Student: Which surface of the target does this minibinder cover?

Tutor: The target is a bacterial cytidine deaminase, and the surface in question comprises its N-terminal helix and a loop from much later in the chain. All the structures and binding effects we discuss are computed, not measured.

Student: Here is the target: MNKQQTLRLLKKAAAASEKAYAPYSNFHVGAAILTDDGSVFTGCNVENASYGLTNCAERTAVFSAVAAGQKKIAAVAIAAPQAVPYPCGACRQVLSEFGSPETLVFVAKTTRLSSFEQFTLGDLLPMNFKF

And the 94-residue starting binder, our first template: SNTAAILRFFKGNDELREELNTNADDVVDDEVIDAAIDYADDNPDASIDEAARYFAEEIHAAYERKGKKPEVSLKYAADIVRDILELAEERLNQ

Here is the predicted structure of the unmutated complex.
Amino acid sequence: MNKQQTLRLLKKAAAASEKAYAPYSNFHVGAAILTDDGSVFTGCNVENASYGLTNCAERTAVFSAVAAGQKKIAAVAIAAPQAVPYPCGACRQVLSEFGSPETLVFVAKTTRLSSFEQFTLGDLLPMNFKF
Amino acid sequence: SNTAAILRFFKGNDELREELNTNADDVVDDEVIDAAIDYADDNPDASIDEAARYFAEEIHAAYERKGKKPEVSLKYAADIVRDILELAEERLNQ
């Protein structure tokens, strides 16, 4: 993906962060998933008073894509206003189910989208679970 | 005012303007920025937060003039503007 395509995906993630339900942490995260067919799906974090039931933005976006019949992701953009939102281990594992080691991951603060960081899923999950 | 000085620094800073316009679909031009500066000049005790709310209103008005629709609320736009102006203040005071 070139820089212009990446920034467009990050902007969708940034807009999605406004919709976050984060009354407990006040940490608002948005995500945008690009599927292999070029479709875009967004999500935001949805917190729960029972912390173990909190759902991250990237999982929300992936579940929306899967519900729409898309099972292959090419890229994910994650944005938050408060800090650079690195995906947690559980979210990396969920992404790896539908991605590949080459799947691109972009993270940014919403006020500094042009300073985004780029990883592959292979960078973030170098030892994947195999059966 | 201090806020007006921050806005003038922002106006001259291509990197910060480009960053705001990444969120604002390039609607932030000299006219929009000058309206925010005029507000700060007319209101010398205005905080960055107050100026950011005014600036966000001008951004949404610029969307309307160009026939575009913003993807975020006025409140969220004001939060983004405030954070960028705080970065401008930090750089100005270095």

Does T22V, in the binder's second helix, weaken binding?

Tutor: The starting binder has no reliable placement on the target, so Thr22 has no assignable partners. And no, predicted binding is unchanged. The valine mutant is also unplaced, and the template stays.

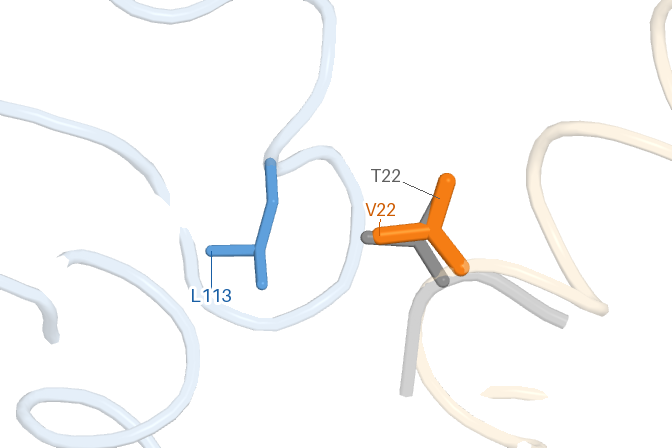
T22V with target Leu113, showing the old side chain in gray, the new one in orange and the target in blue. The close-ups each come from a single predicted structure, whose polar contacts are dashed; some don't hold up in repeat predictions, and the text doesn't count them.

Student: Binder Tyr76, in helix five, also lacks defined partners. If the template acquires Y76M, which way does binding move?

Tutor: Probably nowhere; the prediction stays flat. With the binder still unplaced, this says little about the position.

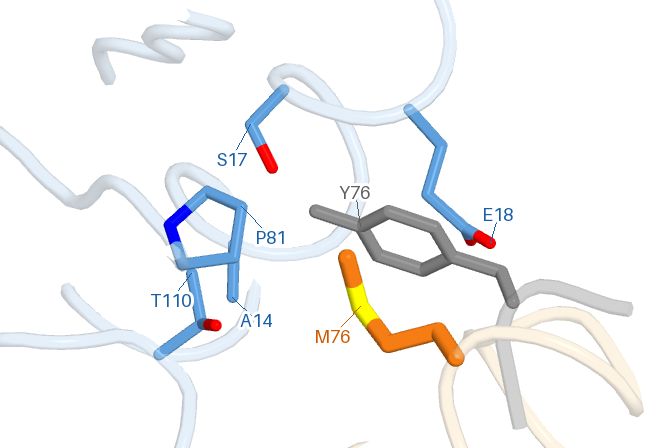
Y76M with target Ala14, Ser17, Glu18, Pro81 and Thr110.

Student: N23L replaces Asn23 in binder helix two, again without known contacts. Should I expect better or worse binding?

Tutor: Better, by prediction, and this becomes the template. The binder now takes a definite position, with Leu23 against target Leu7 and Lys11 and its backbone hydrogen-bonded to Lys11. Leucine plausibly supplies a hydrophobic anchor for that leucine and the lysine's hydrocarbon stem.

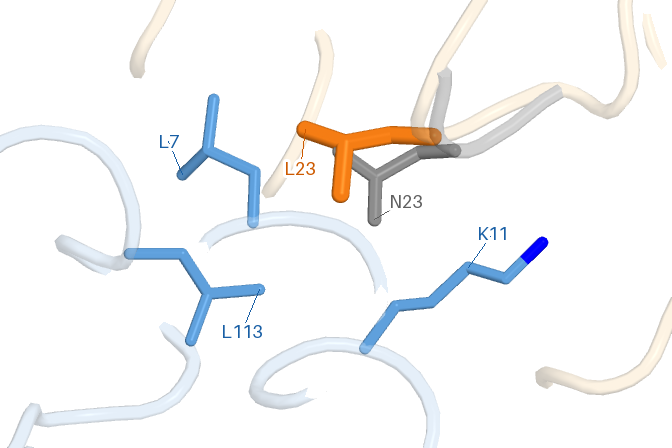
N23L, with the binders superimposed, beside target Leu7, Lys11 and Leu113.

Student: In helix five, binder Arg82 hydrogen-bonds to the backbone of target Thr111, near the similarly charged Arg112. Is R82G affinity-maturing?

Tutor: No, it sharply erodes predicted affinity, and the placement becomes uncertain. Any relief of repulsion is apparently outweighed, perhaps because glycine destabilizes the helix.

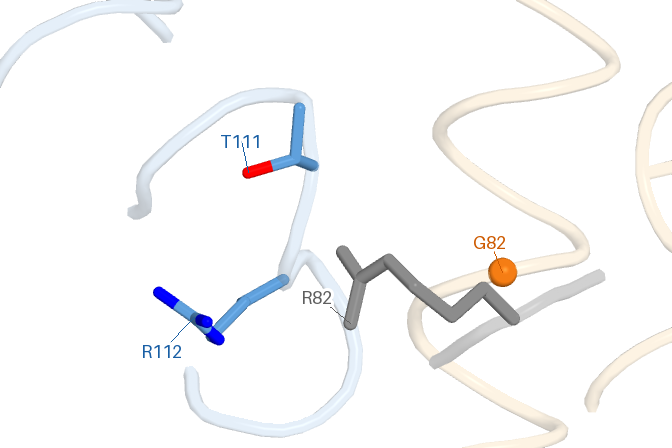
R82G with target Thr111 and Arg112.

Student: Binder Glu19, in helix two, forms a salt bridge with target Lys3. Pick the word for E19R: stronger or weaker?

Tutor: Weaker, by a large predicted margin, with no dependable bound arrangement. Reversing the charge probably turns attraction to Lys3 into repulsion.

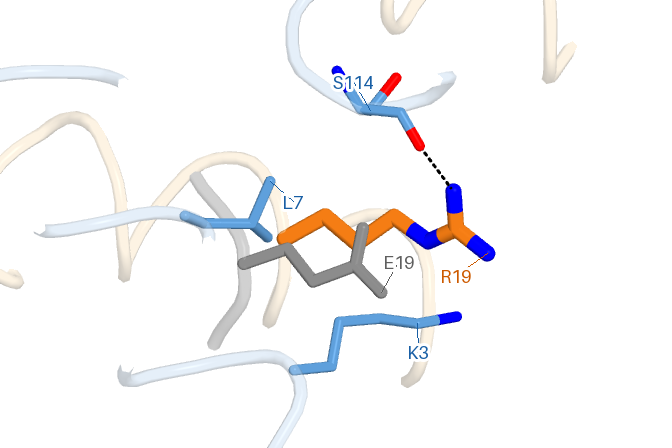
E19R with target Lys3, Leu7 and Ser114.

Student: Does L23E, replacing the binder leucine that rests on target Leu7 and Lys11, weaken binding?

Tutor: Yes, predicted binding is far weaker, and the binder loses its defined position. Glutamate might seem a good partner for lysine, but both it and asparagine trail leucine, suggesting that this spot needs nonpolar packing.

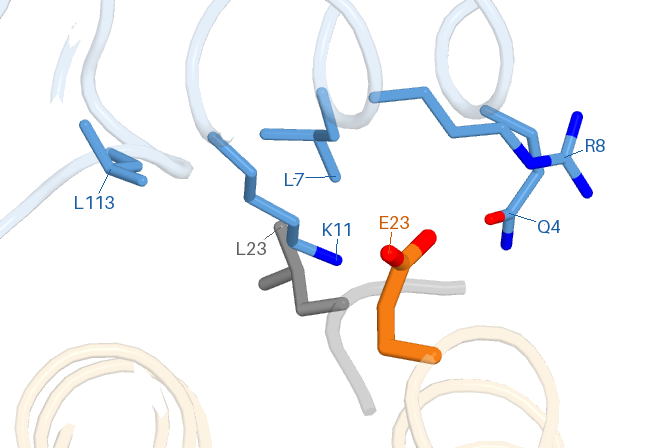
L23E with target Gln4, Leu7, Arg8, Lys11 and Leu113.

Student: The binder's own Glu18, in helix two, hydrogen-bonds to target Gln4. Where would E18N send binding?

Tutor: Steeply downward, the prediction says, and no convincing placement remains. Asparagine may be too short to reach Gln4, and it removes a negative charge facing a lysine-rich helix.

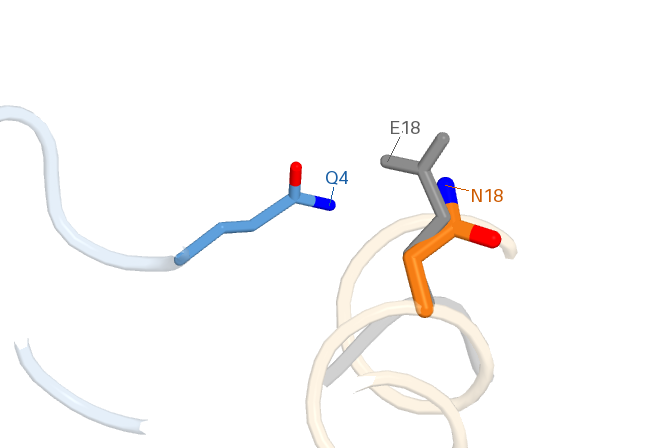
E18N, overlaid on the template's pose, with target Gln4.

Student: Binder Tyr76 now lies against target Ala14, Glu18, Pro81 and Thr110 and hydrogen-bonds to Ser17. If I order Y76L, is it better or worse?

Tutor: Better; predicted binding improves greatly, and the template becomes N23L+Y76L. Leu76 nestles against target Ala14, Ala15 and Glu18. Binder Val72 shifts from target Ala15 to Lys11, and binder Ser73 loses its backbone hydrogen bond to target Glu18. A compact aliphatic group seems to suit this alanine-lined surface enough to outweigh the lost bonds.

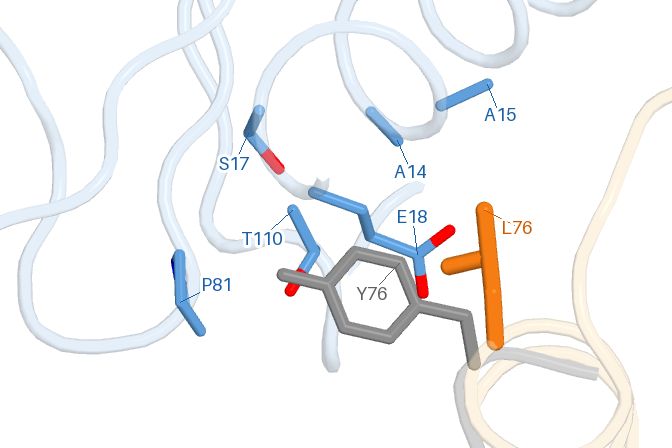
Y76L with target Ala14, Ala15, Ser17, Glu18, Pro81 and Thr110.

Student: Pro70, in a binder loop, makes no lasting target contact. Would P70Q mature affinity?

Tutor: Yes, modelled affinity rises, and the substitution joins the template. Gln70 and binder Tyr63 both gain hydrogen bonds to target Lys11, which loses its salt bridge with binder Glu71. Binder Val72 regains target Ala15, and Ser73 its backbone bond to target Glu18. Removing proline may let the loop settle more favorably.

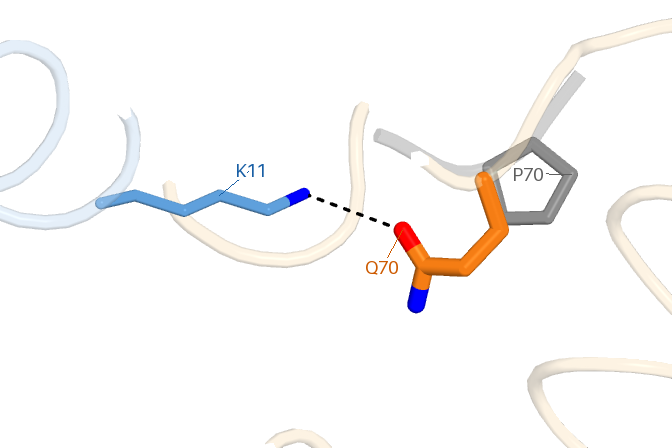
P70Q with target Lys11.

Student: Binder Asp83, in helix five, leans on target Arg112 and hydrogen-bonds to the Leu113 and Ser114 backbones and the Ser114 side chain. Is D83M stronger or weaker?

Tutor: Neither; the predictions are about equal, so aspartate stays. Met83 lies against the same residues, and its packing may compensate for the missing hydrogen bonds.

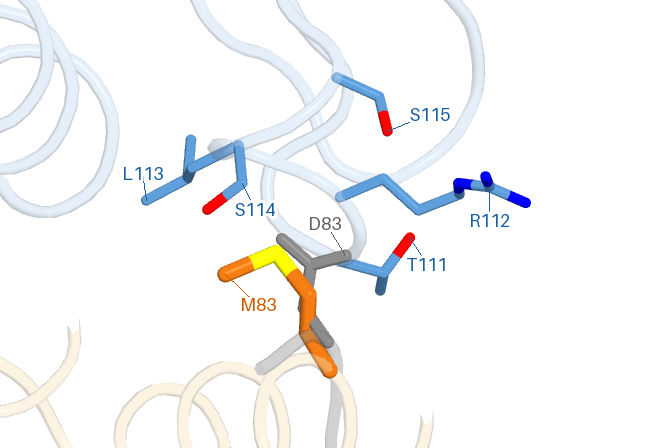
D83M with target Thr111, Arg112, Leu113, Ser114 and Ser115.

Student: Binder Glu19 currently pairs with target Lys3 and contacts Leu7. Does E19M make a weaker binder?

Tutor: No, a stronger one in the model, and it is carried forward. Met19 only grazes target Lys3, Leu7 and Ser114, while binder Asp83 gains contact with target Thr111. These contacts hardly explain the gain, though an uncharged side chain may be easier to accommodate beside Leu7.

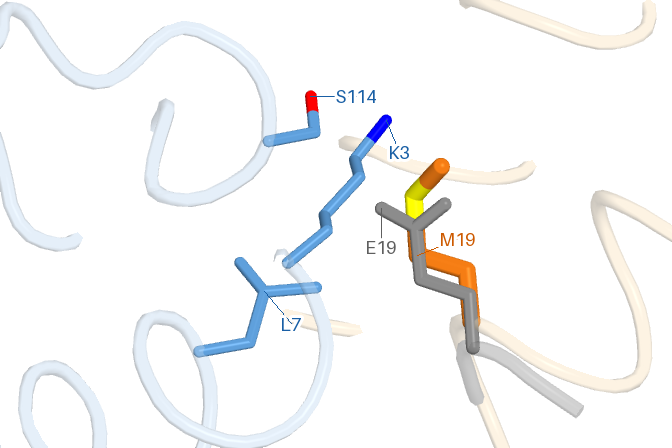
E19M with target Lys3, Leu7 and Ser114.

Student: Binder Leu76 now sits on target Ala14 and Glu18. Suppose the template acquires L76W: which way does binding go?

Tutor: Far downward, by prediction. Trp76 reaches target Lys11, Ala14 and Leu113 and hydrogen-bonds to the Thr110 backbone, and the binder gains contacts at target Lys3 and Gln4. But binder Tyr63 and Gln70 release target Lys11, and binder Glu71 loses a salt bridge to target Lys12. The bulky ring probably displaces that polar network.

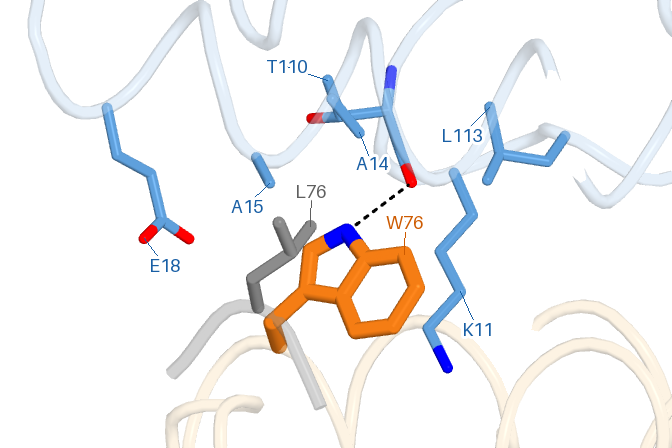
L76W with target Lys11, Ala14, Ala15, Glu18, Thr110 and Leu113.

Student: And if I order L76H, replacing that same leucine, is binding better or worse?

Tutor: Worse; computed binding drops a long way. His76 hydrogen-bonds to target Glu18 and touches Thr110, but leaves Ala14. A polar ring seems a poor replacement for leucine's hydrophobic fit.

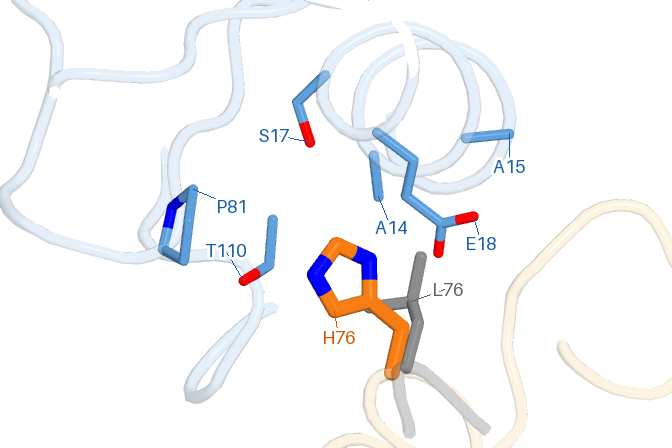
L76H with target Ala14, Ala15, Ser17, Glu18, Pro81 and Thr110.

Student: Binder Ile80, in helix five, presses against target Leu113. Does I80R count as affinity maturation?

Tutor: No, predicted affinity erodes severely, and the binder has no settled position. Arginine likely puts a charge into a hydrophobic contact, on an already positive surface.

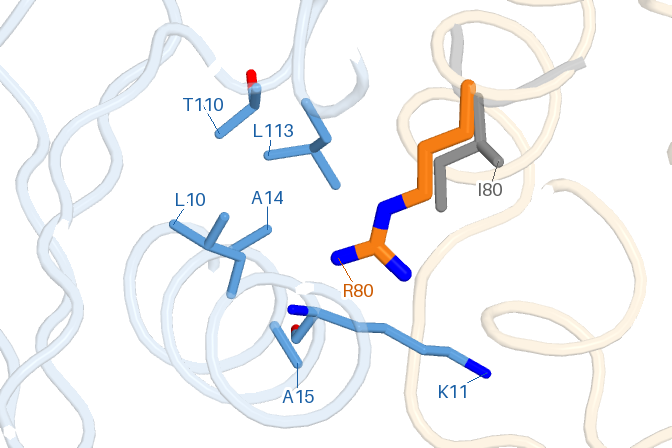
I80R, overlaid on the template's pose, with target Leu10, Lys11, Ala14, Ala15, Thr110 and Leu113.

Student: Binder Ala24, in helix two, just brushes target Lys11. Stronger or weaker for A24Q?

Tutor: Neither, as modelled. Glutamine also only skims Lys11, so its extra length apparently adds little. Alanine stays.

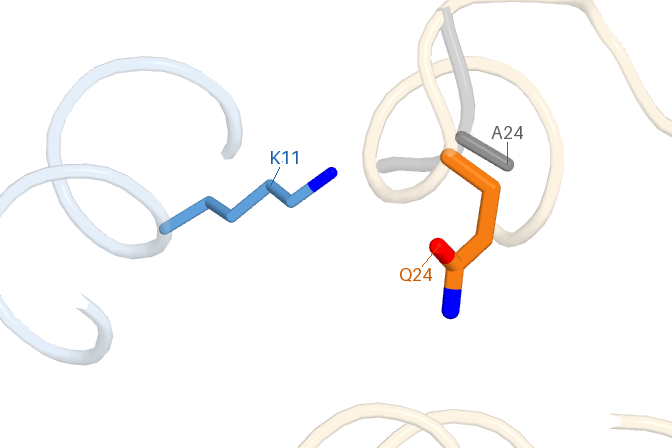
A24Q with target Lys11.

Student: Does A24E, at that same glancing contact, weaken binding?

Tutor: No, expected binding is about the same, and the template stands. Glu24 forms a salt bridge with target Lys11, which binder Ile80 now touches too. That lysine already has polar partners, so another may barely repay the cost of shedding water.

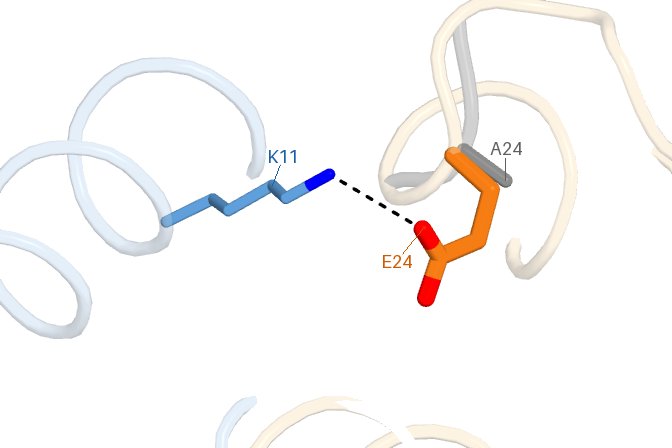
A24E with target Lys11.

Student: Binder Met19 lightly touches target Lys3, Leu7 and Ser114. In which direction would M19Y move binding?

Tutor: Sharply downward in the prediction. Tyr19 rests on target Leu7 and Ser114 and hydrogen-bonds to the latter's backbone, while binder Leu23 gains packing on target Lys11. The contacts don't account for the loss; perhaps a rigid ring fits less easily than flexible methionine.

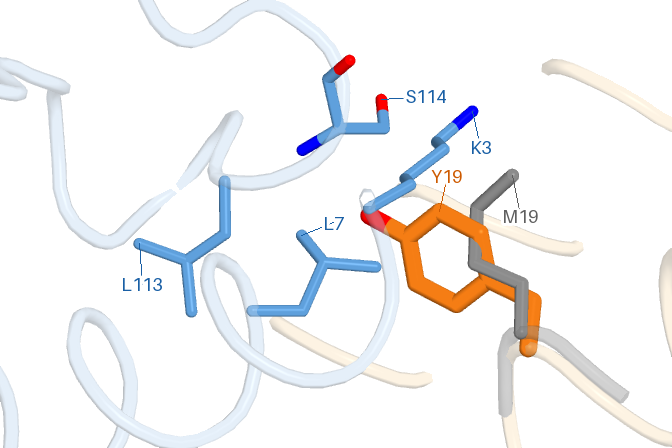
M19Y with target Lys3, Leu7, Leu113 and Ser114.

Student: Binder Thr22 now lies against target Gln4 and Arg8. Would ordering T22V on this template get me better or worse binding?

Tutor: Neither, it's predicted to be about the same, so threonine remains. Val22 touches target Gln4 and Leu7, seemingly an even trade between similarly sized side chains.

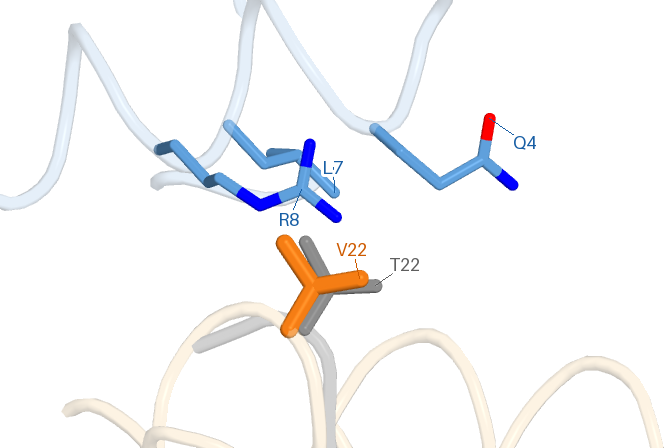
T22V with target Gln4, Leu7 and Arg8.

Student: Binder Arg82 now scarcely reaches target Thr111. Is R82E an affinity-maturing substitution?

Tutor: No, computed affinity stays flat, and arginine is kept. Glu82 has no persistent target contact. Since arginine appears dispensable here, glycine's earlier cost more likely reflects its effect on the helix, although the templates differ.

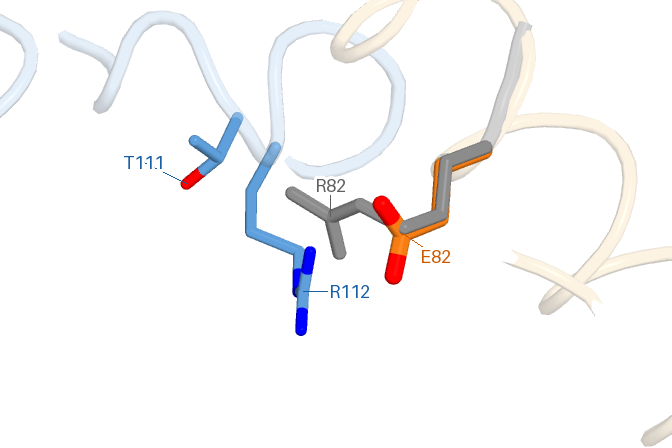
R82E with target Thr111 and Arg112.

Student: Which design comes out best overall?

Tutor: E19M+N23L+P70Q+Y76L, which has a confidently modelled interface and is predicted to bind far better than the start. Its sequence is: SNTAAILRFFKGNDELREMLNTLADDVVDDEVIDAAIDYADDNPDASIDEAARYFAEEIHAAYERKGKKQEVSLKLAADIVRDILELAEERLNQ

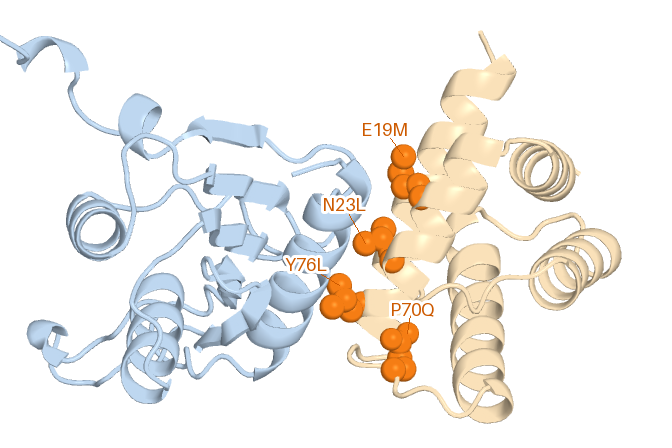
The final complex, with the target pale blue, the binder pale orange and side chains differing from the start as orange spheres.

Student: So what does this target want from a binder?

Tutor: The predictions favor aliphatic anchors: binder Leu23 on target Leu7, Leu76 on target Ala14 and Glu18, and Ile80 on target Leu113. They also favor flexible, uncharged methionine at binder position 19.

Around those anchors, they favor polar partners, notably binder Glu18 for target Gln4 and binder Gln70, alongside Tyr63, for target Lys11. Binder Asp25, Glu71 and Glu86 form salt bridges with target Lys11, Lys12 and Arg112 respectively, though no mutant tests them directly. Binder position 83 can meet the target loop with either aspartate or methionine, and positions 22 and 24 tolerate the substitutions tried.

On the binder, the predictions argue against glutamate at 23, arginine at 19 or 80, aromatic rings at 19 or 76, asparagine at 18 and glycine at 82. They favor a compact hydrophobic fit with an intact polar rim over simply adding contacts.